# Fitting a nanobody to a CENP-V/GFA domain

A phenylalanine on one of the target's strands is the landmark of this site, which also takes in loop glutamates and a methionine near the chain's end. The target is a CENP-V/GFA domain-containing protein from Cyanobacteriota, and the binder is a 113-residue nanobody.

Target sequence: MSEQKIEHKGSCFCGQISYQVLGEPFWVGHCHCTNCQRFTGSAFLSGALFEKSNFTLLSGEPTKFKSSDWGERGFCSRCGSQLIYEDTRLPDYIAINLGNLDEPNDFSPQMHIWTSSKRQWVHLNDGLPEYPKDPPMEVPA

Starting nanobody: EVQLVESGGGVVQPGGSLRLSCVASRIIIGFYLMAWYRQTPGNQRDWLATISVQDRTHYADSVKGRFTVSRDNAKNTVYLQMNSLRPEDTALYYCRDKFYNYWGQGTLVTVSS

Co-folded model of the target and the binder:
Amino acid sequence: MSEQKIEHKGSCFCGQISYQVLGEPFWVGHCHCTNCQRFTGSAFLSGALFEKSNFTLLSGEPTKFKSSDWGERGFCSRCGSQLIYEDTRLPDYIAINLGNLDEPNDFSPQMHIWTSSKRQWVHLNDGLPEYPKDPPMEVPA
Amino acid sequence: EVQLVESGGGVVQPGGSLRLSCVASRIIIGFYLMAWYRQTPGNQRDWLATISVQDRTHYADSVKGRFTVSRDNAKNTVYLQMNSLRPEDTALYYCRDKFYNYWGQGTLVTVSS
Repeated sequence: MSEQKIEHKGSCFCGQISYQVLGEPFWVGHCHCTNCQRFTGSAFLSGALFEKSNFTLLSGEPTKFKSSDWGERGFCSRCGSQLIYEDTRLPDYIAINLGNLDEPNDFSPQMHIWTSSKRQWVHLNDGLPEYPKDPPMEVPA
Repeated sequence: EVQLVESGGGVVQPGGSLRLSCVASRIIIGFYLMAWYRQTPGNQRDWLATISVQDRTHYADSVKGRFTVSRDNAKNTVYLQMNSLRPEDTALYYCRDKFYNYWGQGTLVTVSS
């Protein structure tokens, strides 16, 4: 019997780009890296990682920008909303921004990553784990 | 290597209970979407339960209300509490890391009178 997957929908500010993701994210967190800061124009980015096979564009197409050797960011060219992130190191996955969801509270961030570049004027008091860079995905052999 | 090791299987009478454990090594289990599956001979593995990174739980209809998935991050372990067991629950039970797609080797549960 196949796992049933709950739908979650999101869109850009102007609505011309909309999407759905199915099921549970593989990661939910806050990223303080400088690319996330620059892309959003903000202190950090809050996002969730899904399998690409569970992500579907419902309308429109994001404009893509290659932001690093391995990262590509999608946004709405009409309204500027930042929507998605794809990473060549995780080719089967896509990240969405929590703020673009119809129900942003469906997912709660579980950690802060890239705190090595967190801005000094950001004061964290949520008790979540902090990692200077990416969290470990595997223990070295 | 990354390993998932299931344990806690055994022989139990109908109506009984078992608690399965899945201990992970070389990965931090709290970072991953984890699931339980079971398999009878000649069939595909059937999904039973998922626990999200936020500890939200989801169940197949066949086990809802009888099985409970949970995890203990301090022990790097995922559990499946199985209550009100029936003969049709007889199977090889697997845990799975859905991000890297690692599978355990399975633990056998036999429910017979």

Every structure and binding effect described here is computed rather than measured. Numbering runs sequentially along each chain, not by an antibody scheme. Each trial mutates the nanobody and compares it with the parent, the best design so far.

## Trial 1: Y100D

Q: Binder Y100, in CDR3, rests against target M137. What does aspartate do here?

A: The mutation is predicted to be deleterious, and the variant has no dependable pose. A short, charged side chain probably makes a poor partner for methionine. The starting design remains the parent.

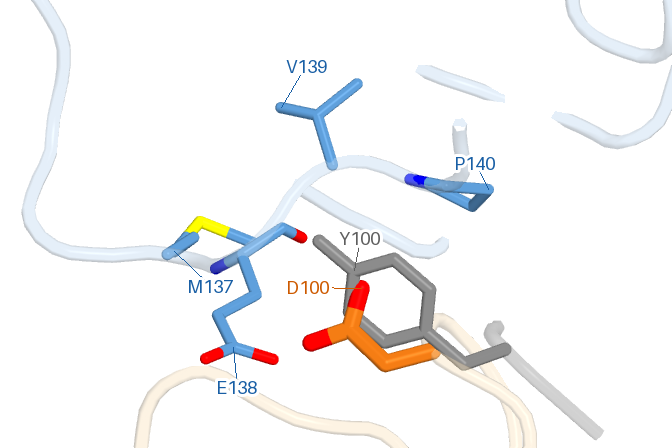
Y100D beside target M137, E138, V139 and P140, with the old side chain gray, the new one orange and target residues blue. Each close-up shows one of several predicted models, with close polar atoms joined by dashes; the text counts only contacts that most of the models share.

## Trial 2: F99Y

Q: Binder F99 sits among target F26, L49, Y93 and M137, with a backbone hydrogen bond to Y93. How does an added hydroxyl fare?

A: It comes out behind in the prediction, with an uncertain placement, and is dropped. This largely nonpolar pocket may offer a hydroxyl neither room nor a partner.

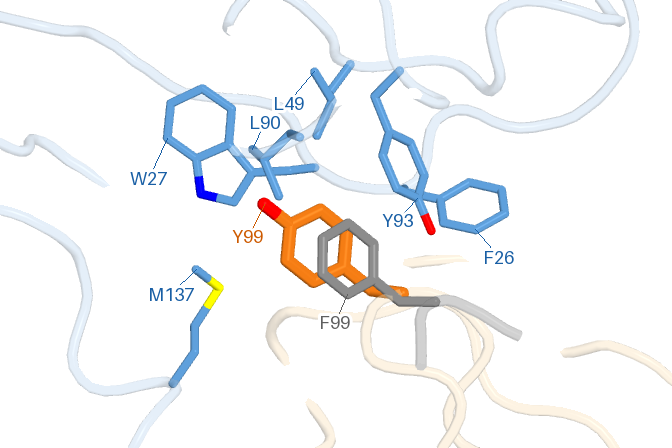
F99Y among target F26, W27, L49, L90, Y93 and M137.

## Trial 3: K98M and Y100W

Q: Binder K98 forms a salt bridge with target E3 and touches target F26, while binder Y100 meets target M137. What follows from methionine and tryptophan together?

A: The double mutant is a poorer predicted binder and is set aside. No reliable complex emerges. Lost charge, added bulk or both could be responsible.

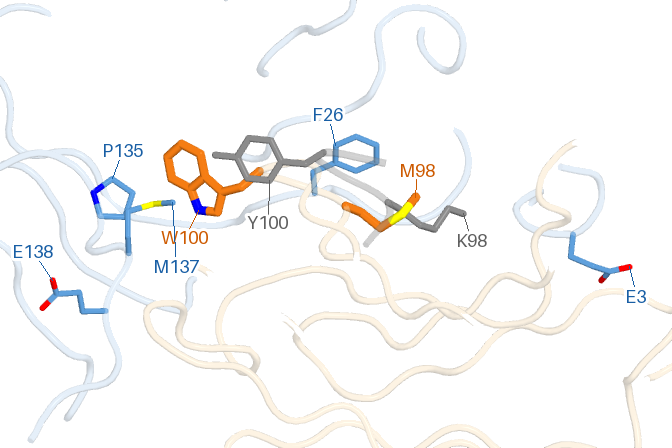
K98M and Y100W near target E3, F26, P135, M137 and E138.

## Trial 4: L33R

Q: Binder L33, in CDR1, lies against target E24 and F26. How does arginine compare?

A: The prediction puts it behind the parent, so leucine stays. The variant's pose is unresolved. Despite the nearby glutamate, a long, charged side chain may suit the phenylalanine surface poorly.

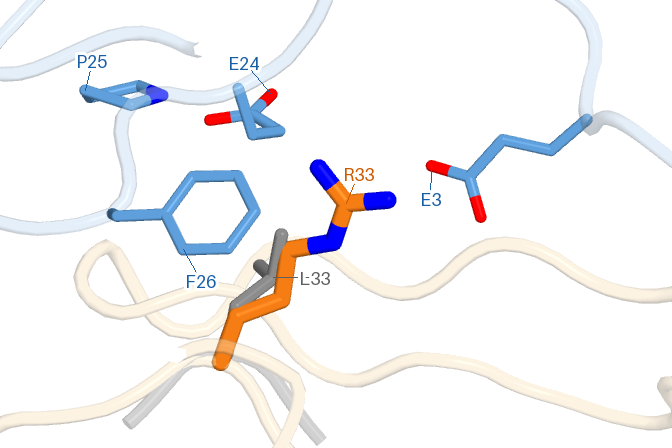
L33R with target E3, E24, P25 and F26.

## Trial 5: H58R

Q: Binder H58, in CDR2, touches target E24 and hydrogen-bonds to it. What happens with arginine?

A: H58R is predicted to be deleterious and is not kept. It cannot be placed with confidence. Histidine's compact ring may meet the glutamate at a distance that arginine overshoots.

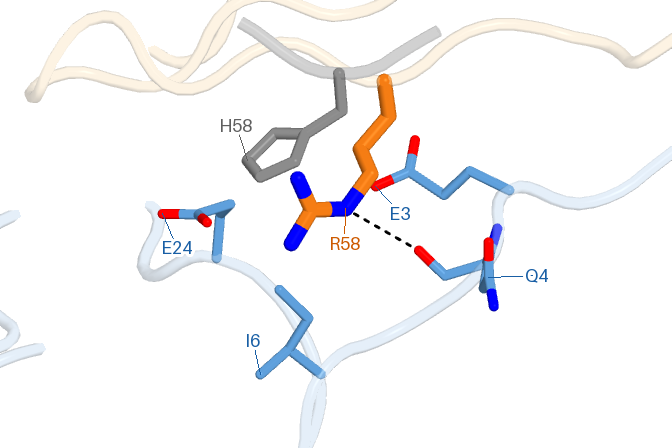
H58R near target E3, Q4, I6 and E24.

## Trial 6: S52E

Q: Binder S52 also lies against target E24. What is the effect of glutamate?

A: This variant comes out behind in the prediction, without a settled pose, and serine stays. Repulsion between neighbouring carboxylates is a likely cause, perhaps with crowding.

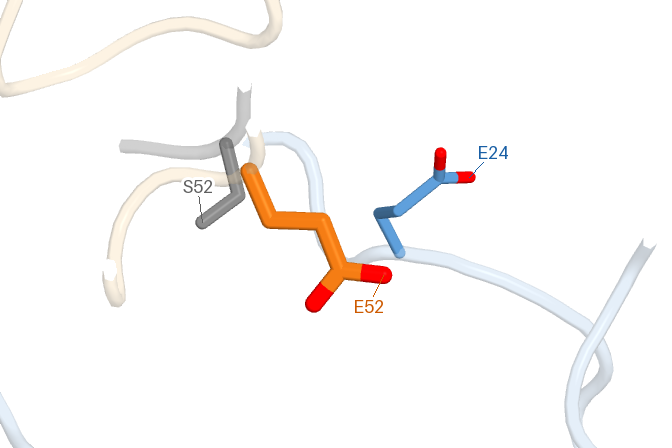
S52E next to target E24.

## Trial 7: R26Y

Q: Binder R26, in CDR1, makes a backbone-to-backbone hydrogen bond with target V139 and touches target A141. How does tyrosine do?

A: It gives a poorer predicted binder with no trustworthy pose, and is discarded. Tyrosine could make the same backbone bond, so the contacts leave this result unexplained.

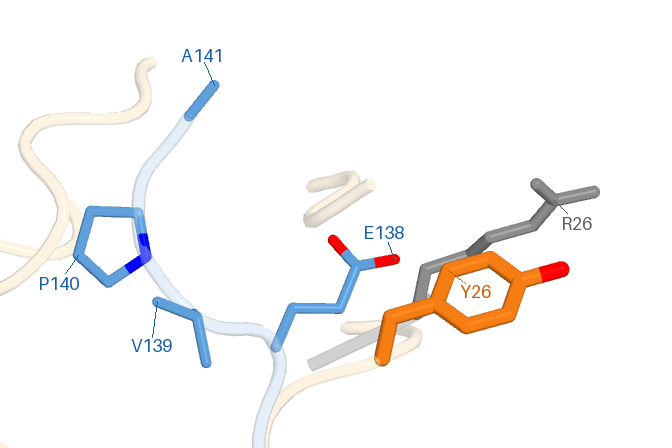
R26Y beside target E138, V139, P140 and A141.

## Trial 8: K98W

Q: Binder K98 pairs with target E3 and leans on target F26. What does tryptophan alone do?

A: The mutation is predicted to be deleterious, leaving the parent unchanged. The binding arrangement becomes uncertain. Like methionine in trial 3, tryptophan removes a positive charge, which may matter near this acidic patch.

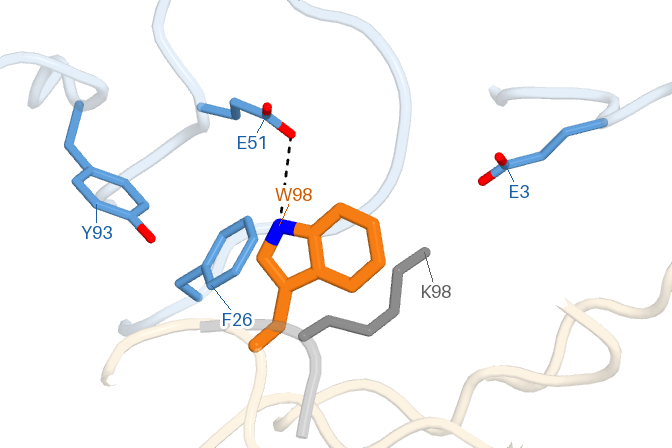
K98W among target E3, F26, E51 and Y93.

## Trial 9: V53I

Q: Binder V53, in CDR2, only grazes target P25, F26, V28 and Q110. What does isoleucine's extra carbon change?

A: V53I is predicted to be roughly neutral, and valine stays. Isoleucine settles against target W27, V28 and Q110, but the closer contact apparently brings no net gain.

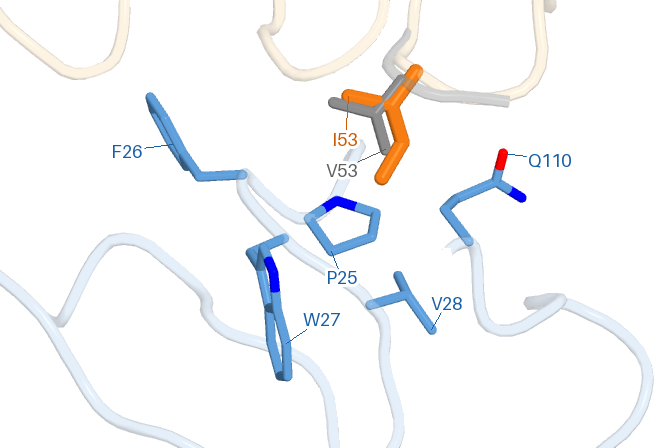
V53I with target P25, F26, W27, V28 and Q110.

## Trial 10: T50F

Q: Binder T50, in CDR2, hydrogen-bonds to target E3. What happens when phenylalanine replaces it?

A: The variant comes out ahead in the prediction and becomes the parent. The ring lies against target E3 and E24, whose side chains have nonpolar stems. Binder S52 gains a hydrogen bond to target E24, and binder V53 now presses on target F26. Binder L33 loses contact with target E24, and binder F99 loses its backbone bond to target Y93. Broader packing and this reseating seem to outweigh the losses.

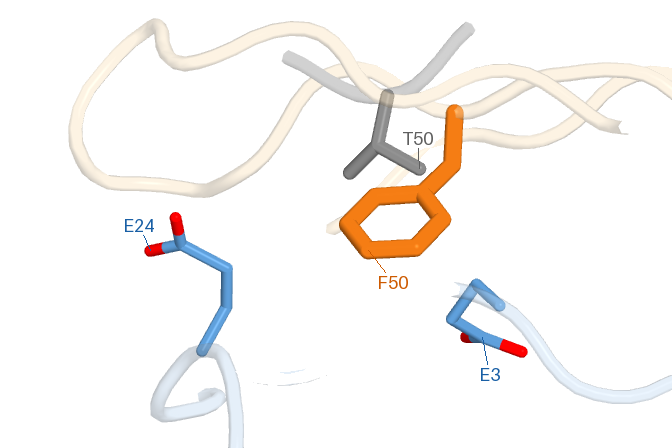
T50F beside target E3 and E24.

## Trial 11: L33I

Q: Binder L33 now rests on target F26. How does its isomer, isoleucine, compare?

A: L33I is predicted to be beneficial and is carried forward. Isoleucine also touches target F26, while binder F31 loses contact with target P136. The contacts do not explain the gain, though branching nearer the backbone may improve the fit.

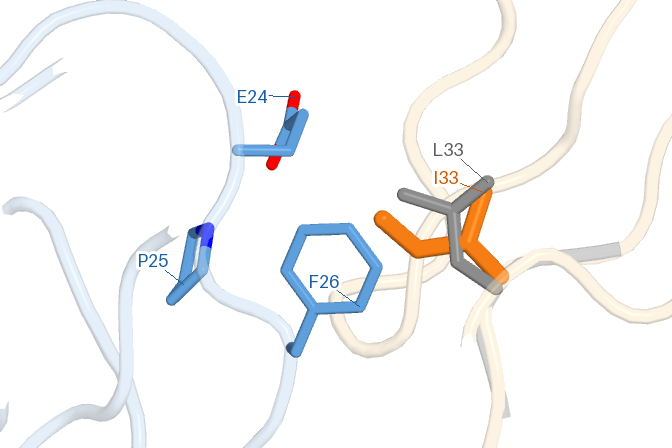
L33I near target E24, P25 and F26.

## Trial 12: F31R and Y102V

Q: Binder F31, in CDR1, lies against target M111, Y131 and P135, and binder Y102, in CDR3, hydrogen-bonds to target E138. What do arginine and valine do together?

A: The result is a far poorer predicted binder, with no credible pose, and neither mutation is kept. Charge in a hydrophobic patch or the lost hydrogen bond could be costly, but this trial cannot separate them.

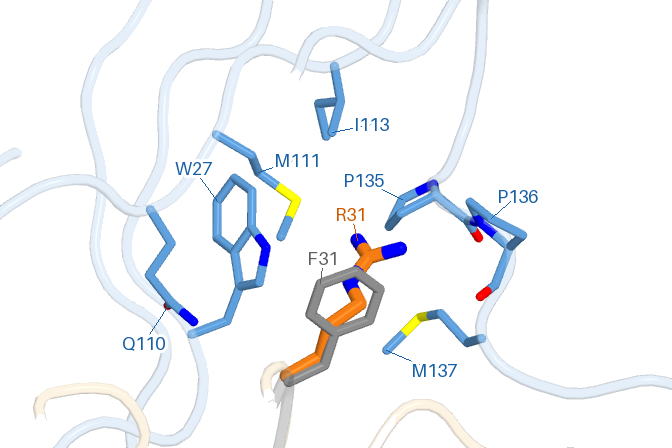
F31R laid onto the parent's pose, among target W27, Q110, M111, I113, P135, P136 and M137.

## Trial 13: V53L

Q: Binder V53 now contacts target P25, F26 and Q110. What does leucine bring?

A: It falls far behind in the prediction and is dropped. The complex is no longer well defined. Valine and isoleucine both branch at the beta carbon, so the position may favor that shape, although isoleucine is tested on an earlier parent.

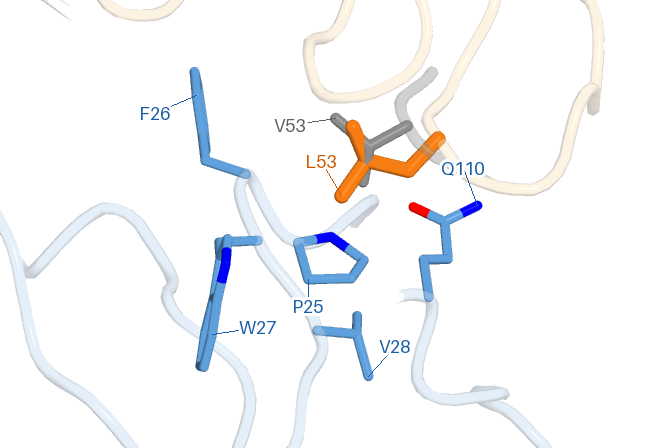
V53L with target P25, F26, W27, V28 and Q110.

## Trial 14: F31Y and Y32H

Q: Binder F31 touches target M111, Y131 and P135, and binder Y32 touches target M137. How do tyrosine and histidine fare as a pair?

A: They give a better predicted binder, the new parent. Binder Y31 lies against target M111, Y131 and P136 and hydrogen-bonds to Y131. Binder H32 keeps the contact with target M137 and hydrogen-bonds to its backbone.

Binder R26 regains its backbone bond to target V139 and touches target P140 and A141, while binder V53 leaves target P25. Adding polar bonds while keeping rings probably helps, but neither mutation can be credited alone.

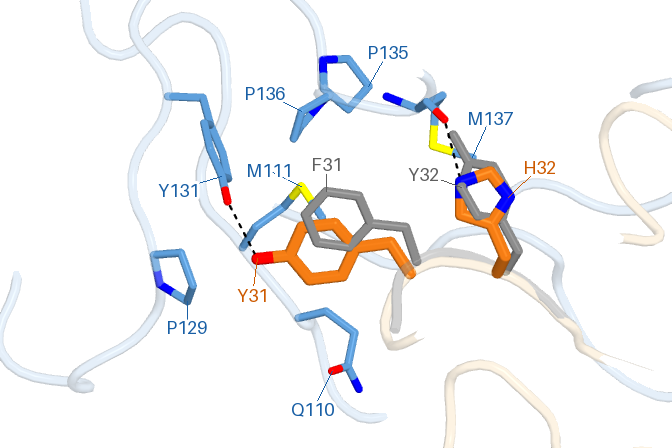
F31Y and Y32H among target Q110, M111, P129, Y131, P135, P136 and M137.

## Trial 15: Y100F

Q: Binder Y100 now rests on target M137 and E138. What does removing its hydroxyl do?

A: The mutation is predicted to be beneficial and joins the parent. Phenylalanine keeps both contacts, while binder R26 loses touch with target P140. No new contact explains the gain. Together with the aspartate result, it suggests a preference for a nonpolar ring; the tryptophan result is confounded by K98M.

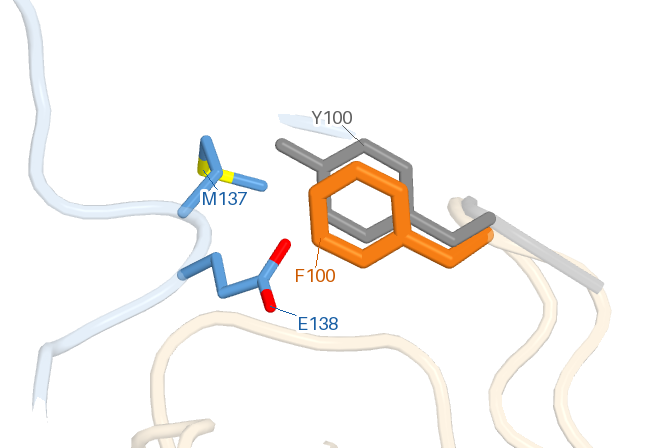
Y100F beside target M137 and E138.

## Trial 16: R56E

Q: Binder R56, in CDR2, lies along target E24, forms a salt bridge with it and hydrogen-bonds to the backbone of target D106. What does reversing the charge do?

A: R56E is predicted to be strongly deleterious, and arginine stays. No convincing pose is found. Glutamate would be expected to lose both polar interactions and repel target E24.

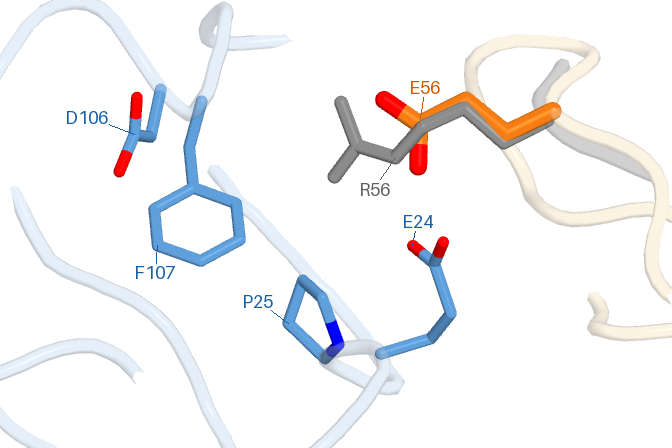
R56E laid onto the parent's pose, near target E24, P25, D106 and F107.

## What this target wants from a binder

The best design is the one from trial 15, carrying F31Y, Y32H, L33I, T50F and Y100F. It is a far better predicted binder than the start, with a confidently modelled interface.

Final nanobody: EVQLVESGGGVVQPGGSLRLSCVASRIIIGYHIMAWYRQTPGNQRDWLAFISVQDRTHYADSVKGRFTVSRDNAKNTVYLQMNSLRPEDTALYYCRDKFFNYWGQGTLVTVSS

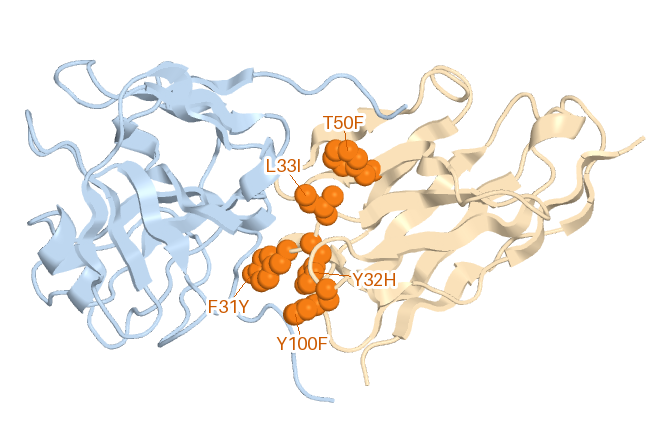
The final complex, with the target pale blue, the binder pale orange and side chains that differ from the start as orange spheres.

Around target F26, the predictions favor nonpolar side chains of particular shapes: binder I33, V53 and F99, the last also reaching target Y93 and M137. Binder K98 touches this phenylalanine too and seems worth keeping, although its salt bridge is absent from the final model.

At target E24, they favor binder F50 for packing, S52 and H58 for hydrogen bonds, and R56 for a salt bridge. Along the target's C-terminal stretch, they favor rings: binder F100 against target M137 and E138, and the Y31 and H32 pair bonding to target Y131 and the M137 backbone. Binder R26 holds the target's tail through its backbone.

The predictions argue against acidic residues at binder positions 52, 56 and 100, arginine at 33 or 58, tryptophan at 98 and tyrosine at 26. They also disfavor two seemingly conservative swaps, leucine at 53 and tyrosine at 99.